The target is a protein of the C_GCAxxG_C_C family from a Candidatus Lokiarchaeota archaeon, and the sequence used may represent a single domain.

Target sequence: MKNFQGEKNREKGNITMSEVEKAVYLYKKGFRPAQAIVSVYGVRYGMDRDAVLKLAAPFGDGVRSTGNVCGAVIGAIMVLGLKYGNSKPSEYSKKENIDEIVNDFIEKFESMNESIKCDELIGCNLSTEEGKNKATQENLLMNKCPKFVNDAAKILEEMLND

The starting design is a 71-residue minibinder with three helices: SKEEYRDFGIEVFEDLADMYNLSEEQAEKVYERFEKEYSKFLDNLDFDSDEAKFETYDAIDKIFEEWLASQ

Structure prediction before any mutation:
């Protein structure tokens, strides 16, 4: 689509939207954290965008009843699986397996955020009425979760480029 | 600066046309709306706001959404 850029002498600006920033935008627009991350990064690995959004949809706030890994972390781990995961049982015994890669991601995310569990990250238990009321009154999903999407996407991007 | 956001707006437009899987013909039709509406958006944008990039992305995305809804 090069015909949209106009004439020569037009100076390209230094302002861009990074893929990390795009993931945060998608979350703020209303996608769930896992959806935001996999739709930005998962398409690099041949995934259809609609399919990956549907696959990731269950892992937003709807997982809170299970005690419960942040959707941003889940989304990042799903993308790591697309790049590094094996699709056959015979490949599980290899060095640099997916388990070690996922552990590395988790350690990096915990160093920035101290937990991977949604209720610890936001400071309330969404499975309780008290926690739901606190999250609503303090707007915790909009005040805290964009940072978690940002941090998960940053770590993921660094690991994918290694 | 306003010049930087003109360039950024075109990059955002191209990204969104790809994201919505638009044909070349469809993208050209949306571009006609973009040219008219984005210039007016820029006249009112606070270029120094920490939110300016997200507001710009959202404004252009709304142009795509409105065009798609009219189909």
């Amino acid at each position: 689509m090069k015909n949209f850029q106009g004439e020569k002498n037009r100076e390209k600006g230094n302002i861009t939207m990074s893929e990390v920033e795009k993931a945060v935008y998608l979350y703020k627009k209303g996608f769930r954290p896992a959806q935001a991350i996999v739709s930005v990064y998962g398409v690099r690995y041949g995934m259809d965008r609609d399919a990956v959004l549907k696959l990731a949809a269950p892992f937003g706030d709807g997982v809170r009843s299970t005690g419960n890994v942040c959707g941003a972390v889940i989304g990042a781990i799903m993308v790591l699986g697309l790049k590094y995961g094996n699709s056959k049982p015979s490949e599980y015994s290899k060095k640099e397996n997916i388990d070690e890669i996922v552990n590395d991601f988790i350690e990096k995310f915990e160093s920035m955020n101290e937990s991977i569990k949604c209720d610890e990250l936001i400071g309330c238990n969404l499975s309780t009425e008290e926690g739901k009321n606190k999250a609503t009154q303090e707007n915790l999903l909009m005040n805290k979760c964009p940072k978690f999407v940002n941090d998960a996407a940053k770590i993921l991007e660094e690991m994918l480029n290694d | 600066s306003k010049e930087e956001y003109r360039d950024f707006g075109i990059e955002v437009f191209e990204d969104l046309a790809d994201m919505y899987n638009l044909s070349e013909e469809q993208a050209e039709k949306v571009y006609e709306r973009f040219e008219k509406e984005y210039s007016k958006f820029l006249d009112n944008l606070d270029f120094d706001s920490d939110e300016a990039k997200f507001e710009t992305y959202d404004a252009i995305d709304k142009i795509f959404e409105e065009w798609l809804a009219s189909q």

The site spans the target's N-terminal region: a helical stretch containing F4, a loop containing I15, T16 and M17, and a helix bearing E21, K22, Y25 and K29, with R49 nearby. The binder initially meets it mainly through helices 1 and 3. All structures and changes in binding described here come from a computational model that assesses predicted interfaces, and none is measured. Each step introduces mutations into the current lead, the best binder design so far, and is compared with it.

## Step 1: I10L and D58A

With I10L in helix 1 and D58A in helix 3, predicted binding is stronger. I10 rests against target Q5, whereas L10 has no stable partner. D58 hydrogen-bonds to target Y25, while A58 only grazes it, and binder D61 now lies against the ring. Removing a carboxylate may let the helix settle there, although neither mutation is tested alone. Both are carried forward.

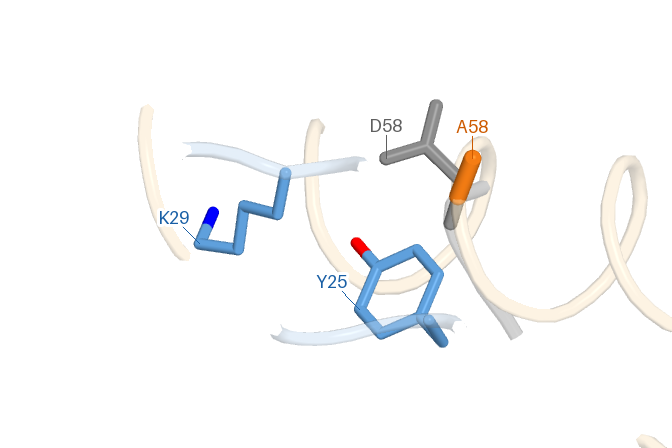
D58A beside target Y25 and K29, with the old side chain in gray, the new one in orange and target residues in blue. These views use one predicted model apiece and draw its polar contacts as dashes; the discussion ignores those that don't recur across predictions.

## Step 2: D15M and E65P

D15M in helix 1 and E65P in helix 3 make computed binding go down sharply. D15 and E65 form salt bridges with target K22 and K29, respectively, and the variant cannot be placed reliably on the target. Both negative charges are gone, and proline probably disturbs the helix as well.

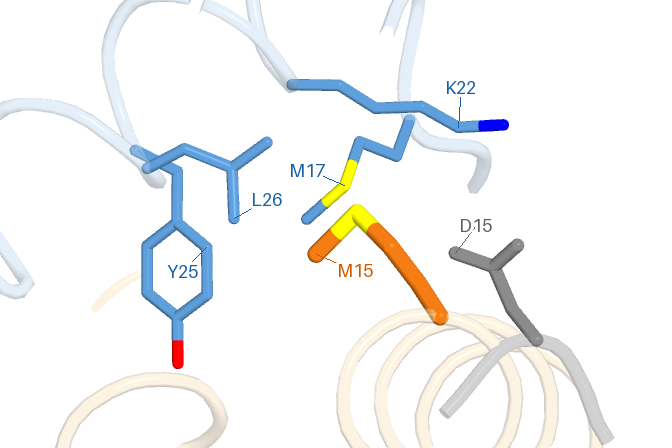
D15M with target M17, K22, Y25 and L26.

## Step 3: L16F and E28D

Combining L16F in helix 1 with E28D in helix 2 increases predicted affinity. Neither original residue has a persistent contact. F16 now reaches target Y25, plausibly through its larger aromatic surface, while D28 touches target N3 and hydrogen-bonds to Q5. Binder L10, E14 and E24 also gain contacts, with target E7, F4 and Q5. Either mutation could contribute, and this variant becomes the current lead.

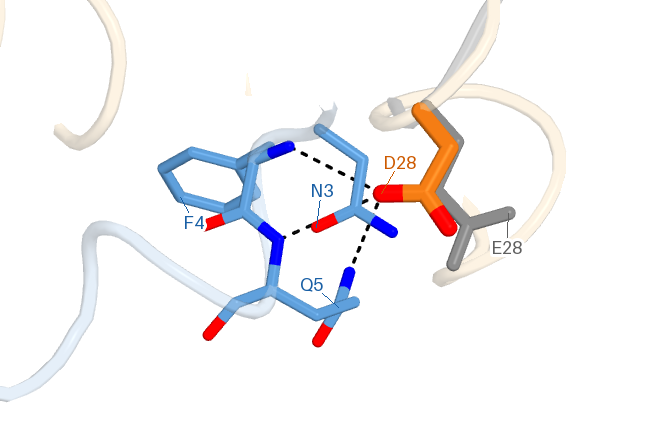
E28D with target N3, F4 and Q5, the old binder laid onto the new pose.

## Step 4: F13Y and A27L

The variant with F13Y in helix 1 and A27L in helix 2 is expected to be a weaker binder. F13 and A27 both lie against target F4, and neither replacement keeps that contact. Nearby contacts with target N3, Q5 and E7 also disappear. The added hydroxyl or the extra bulk may fit poorly around this nonpolar ring.

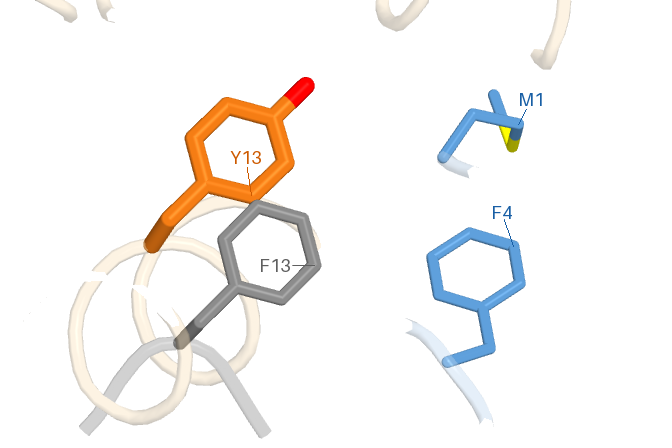
F13Y with target M1 and F4.

## Step 5: N21K and F64V

N21K in a loop and F64V in helix 3 leave predicted binding essentially unchanged. K21 forms a salt bridge with target D48 where N21 had no partner, and position 64 stays out of contact. An exposed ion pair may gain little over interactions with water. The current lead is retained.

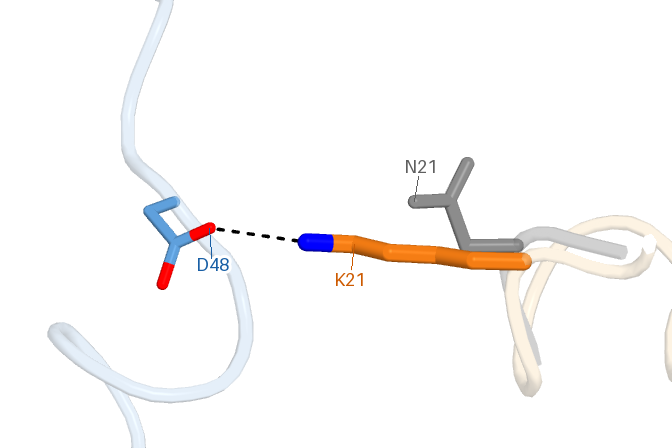
N21K with target D48.

## Step 6: M19D and Y31D

After M19D in helix 1 and Y31D in helix 2, predicted affinity decreases steeply. M19 only brushes target R49, but Y31 covers target N3, F4 and E7. Neither aspartate holds a contact, and the bridge from binder D15 to target K22 is lost too. Replacing an aromatic ring with a short, charged group beside target F4 is a likely cause, though it is not isolated.

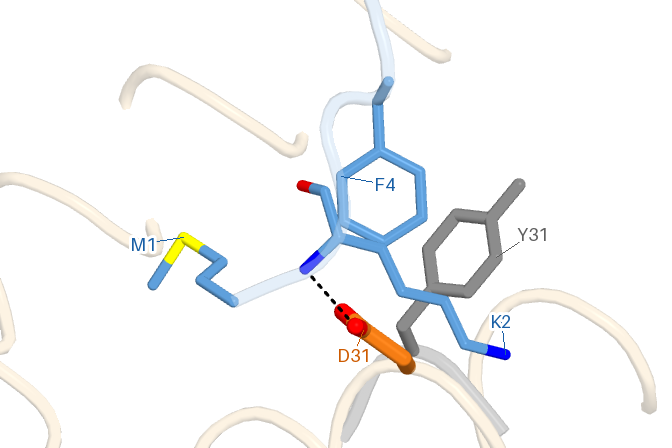
Y31D with target M1, K2 and F4, the old binder laid onto the new pose.

## Step 7: D28E and A58D

D28E and A58D restore two starting residues, and predicted binding is much weaker. E28 loses the contacts of D28 with target N3 and Q5. D58 regains its hydrogen bond to target Y25 and adds a salt bridge to K29, yet the binder shifts and its F13 and E14 leave target F4. New polar bonds apparently cannot make up for a poorer overall fit.

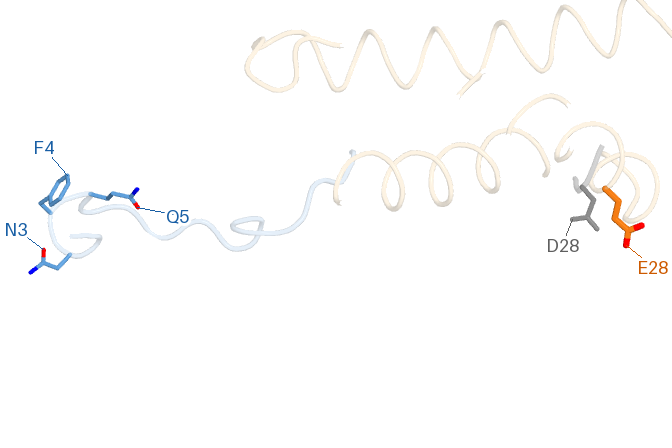
D28E with target N3, F4 and Q5.

## Step 8: L10V and Y57R

Computed binding goes down a long way with L10V in helix 1 and Y57R in helix 3. The shorter valine loses leucine's contacts with target E7 and R10. R57 still touches target M17 and Y25, but binder D61 no longer lies against Y25. A flexible, charged chain may be a poor substitute for a flat ring on this surface.

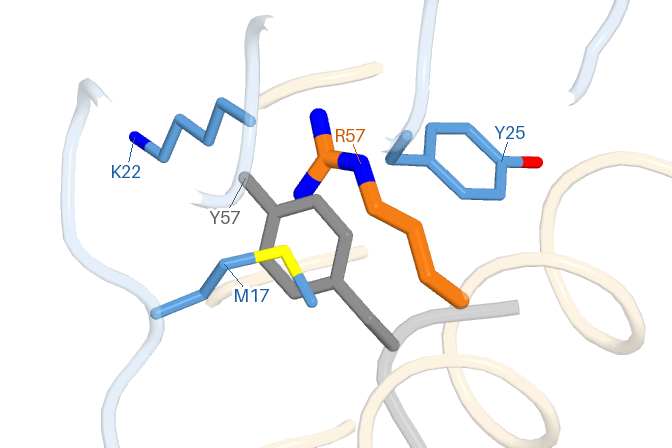
Y57R with target M17, K22 and Y25.

## Step 9: F8L and L10F

F8L and L10F, both in helix 1, decrease predicted affinity. F8 spans target I15, T16 and M17, whereas L8 reaches only the first two, and F10 gives up target E7 and R10. The binder moves, losing contacts with target F4 and Q5. Leucine may be too small to cover the loop, although position 10 could equally contribute.

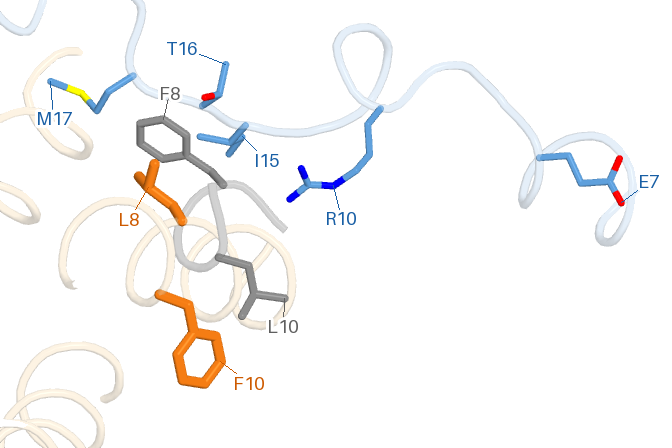
F8L and L10F with target E7, R10, I15, T16 and M17.

## Step 10: F13V and A27P

When F13V is paired with A27P, predicted binding is weaker. Both positions lose target F4, and the binder changes position. Valine lacks the reach of phenylalanine, and proline may distort helix 2. As in step 4, the shape of the surface facing target F4 seems to matter.

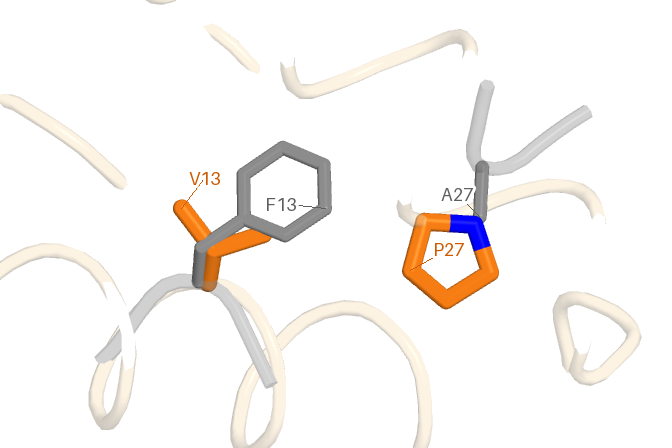
A27P and F13V, the old binder laid onto the new pose, with no target residue close enough to be drawn.

## Step 11: E4F and E35V

E4F in helix 1 and E35V in helix 2 give what is expected to be a far weaker binder. E4 rests on target I15 and E35 skims target K2, but neither replacement stays in contact. The binder shifts, gaining contacts with target M1, E21 and K28 while its Y5 and F8 lose target I15 and T16, respectively. Added hydrophobicity seems of little use if the hold on this loop loosens.

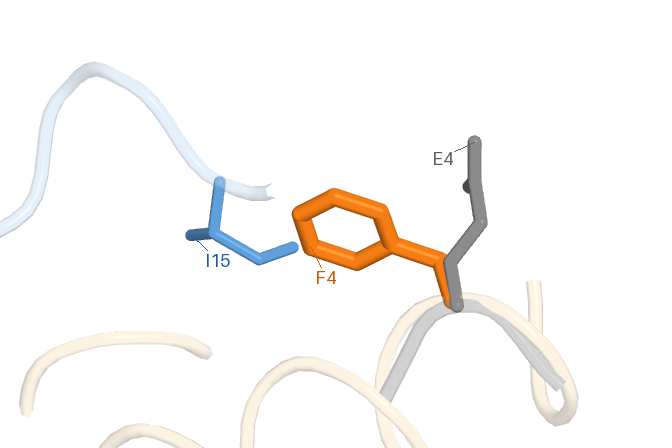
E4F with target I15, the old binder laid onto the new pose.

## Step 12: L10H and D61I

With L10H and D61I, predicted affinity decreases greatly, and no dependable arrangement of the complex emerges. L10 touches target E7 and R10, while D61, in helix 3, hydrogen-bonds to target Y25 and pairs with K29. Isoleucine can make neither polar bond, which may explain much of the loss, though histidine's share is unknown.

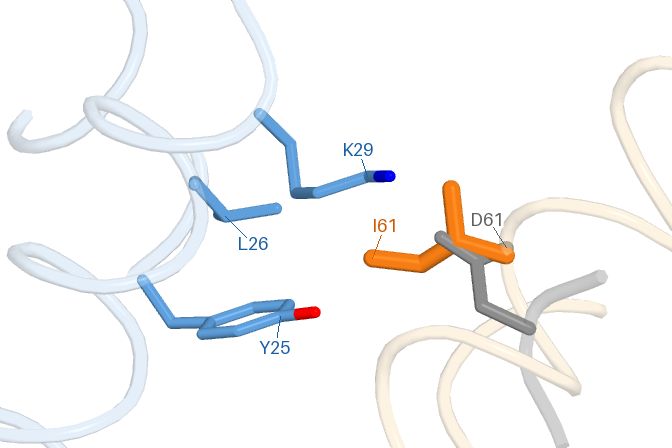
D61I with target Y25, L26 and K29.

## Step 13: F13M and Y57H

F13M together with Y57H makes predicted binding far weaker. The original rings contact target F4 and target M17 and Y25, respectively, and without them the model finds no convincing placement. Flexible methionine and the smaller, more polar histidine may not reproduce those broad contacts.

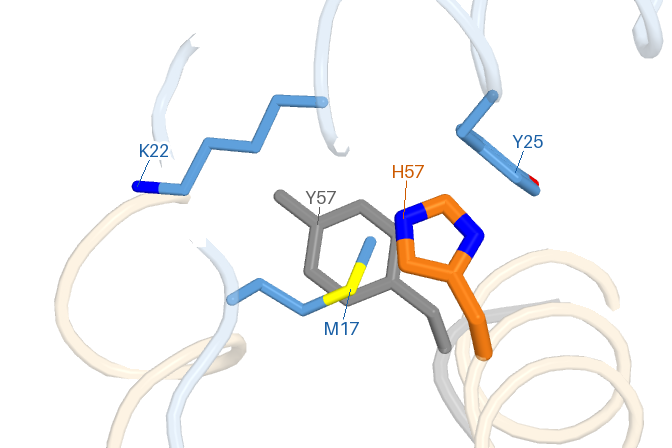
Y57H with target M17, K22 and Y25, the variant laid onto the earlier design's pose.

## Step 14: E24T and Y57W

For E24T in helix 2 and Y57W, computed binding goes down substantially. T24 loses the contact with target Q5. W57 keeps target M17 and Y25 and extends to E21 and K22, but binder F54 loses target M17 and E21, so the larger ring may displace its neighbor. Smaller, larger and charged replacements for Y57 all accompany large losses, always alongside another mutation.

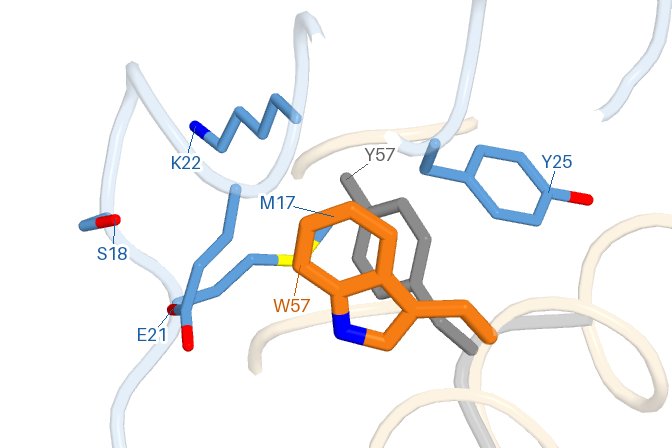
Y57W with target M17, S18, E21, K22 and Y25.

## Step 15: F8W and K53E

Introducing F8W and K53E decreases predicted affinity markedly. W8 preserves the contacts with target I15, T16 and M17. K53, in helix 3, hydrogen-bonds to the target T16 backbone and pairs with E21, whereas E53 merely skirts the loop. The binder shifts and loses contacts with target F4 and E7. Repulsion from target E21 is a plausible cause, although tryptophan's bulk may contribute.

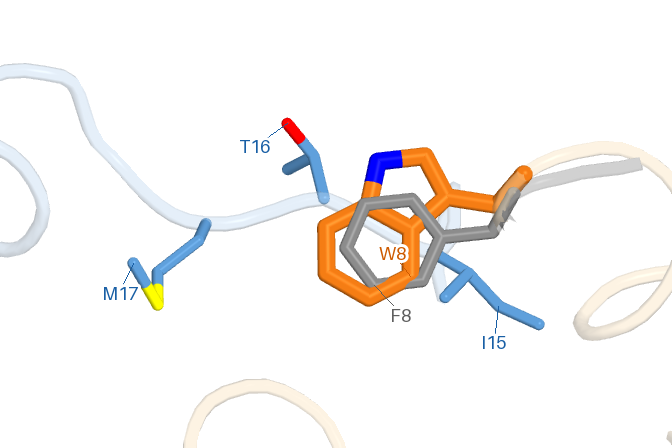
F8W with target I15, T16 and M17, the old binder laid onto the new pose.

## Step 16: Q26E, A27L and F34Y

Q26E, A27L and F34Y, all in helix 2, leave computed binding about level, and are not carried forward. Positions 26 and 34 remain out of contact. L27 again loses target F4, while binder M19 and D61 gain contacts with target L26 and K29. The apparent tolerance of A27L here points toward F13Y as the costlier mutation in step 4.

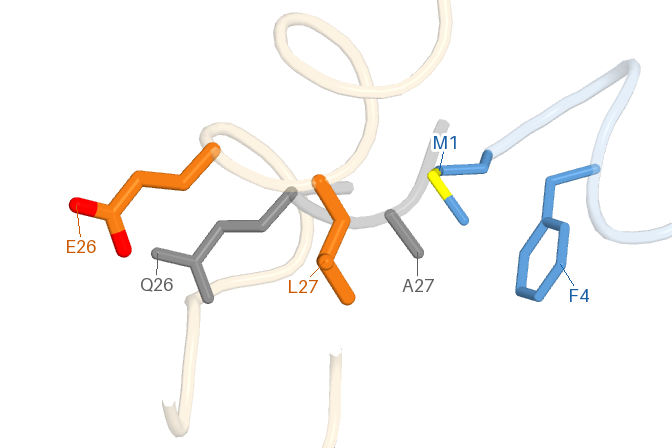
A27L and Q26E with target M1 and F4.

## Step 17: D28E, F47R and A58D

D28E and A58D return with the loop mutation F47R, and predicted binding is weaker. Again E28 loses target N3 and Q5, D58 bonds to target Y25 and K29, and the binder shifts. Position 47 touches the target in neither form, so the contacts do not explain why the loss is smaller than in step 7.

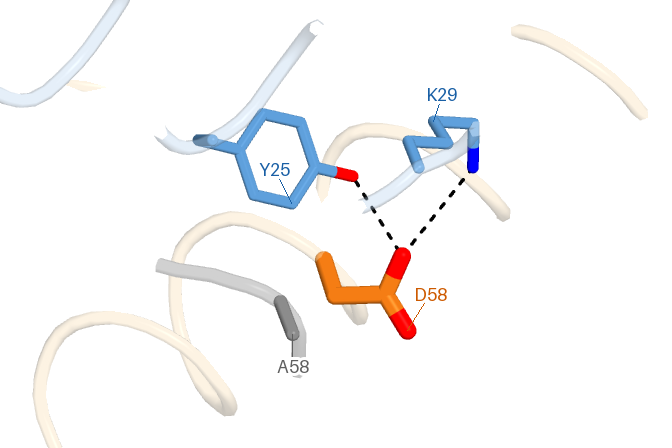
A58D with target Y25 and K29.

## Step 18: V12A, S23N and I60V

With V12A in helix 1, S23N in a loop and I60V in helix 3, predicted affinity increases. None of these positions has a lasting target contact before or after. Binder E11 gains a hydrogen bond to the target M17 backbone, while L10, E24 and D28 lose contacts with target E7, Q5 and N3. Smaller side chains may adjust how the helices sit together, but the contacts leave the cause uncertain. All three mutations are kept.

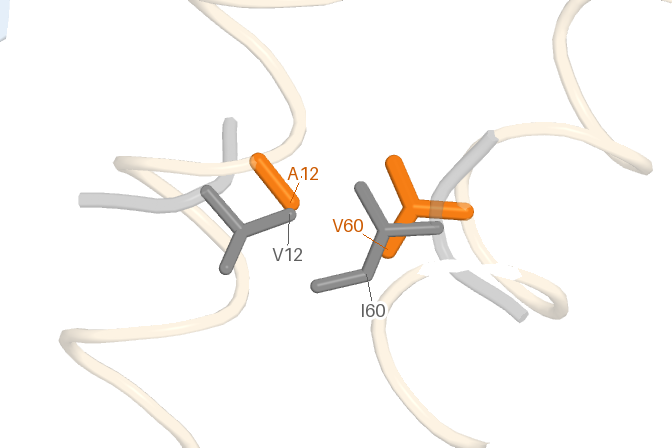
V12A and I60V, with no target residue close enough to be drawn.

## The resulting design

The best design overall comes from step 18 and carries I10L, V12A, L16F, S23N, E28D, D58A and I60V. Its interface is modelled with confidence, and its predicted binding is far stronger than that of the starting design.

Final sequence: SKEEYRDFGLEAFEDFADMYNLNEEQADKVYERFEKEYSKFLDNLDFDSDEAKFETYAAVDKIFEEWLASQ

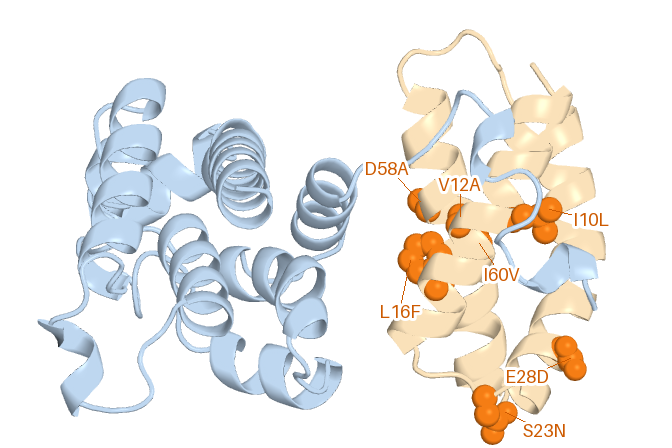
The whole final complex, with the target in pale blue, the binder in pale orange and side chains that differ from the start as orange spheres.

## What the predictions favor

Because mutations come in groups, preferences at single positions are inferences. The predictions favor well-fitted aromatic side chains on three target patches. Binder F8 covers the I15 to M17 loop, helped at I15 by binder E4 and Y5. Binder F13 and Y31 meet target F4. Binder F16, F54 and Y57 gather around target Y25, with a small alanine at 58.

Complementary polar groups border these patches. The predictions favor lysine at binder position 53 for target E21 and the T16 backbone, and acids at 15 for target K22 and at 61 and 65 for target K29. In the final design, binder E11 also hydrogen-bonds to the target loop, D18 pairs with target R49, and Y20 bonds to target K29. Leucine at 10 and aspartate at 28 accompany gains, although neither remains a steady contact.

The changes to avoid are resizing or charging the central aromatic residues, removing or reversing the paired charges, and placing proline in the helices. An extra salt bridge or a larger ring does not guarantee stronger predicted binding, particularly when it comes at the expense of existing contacts.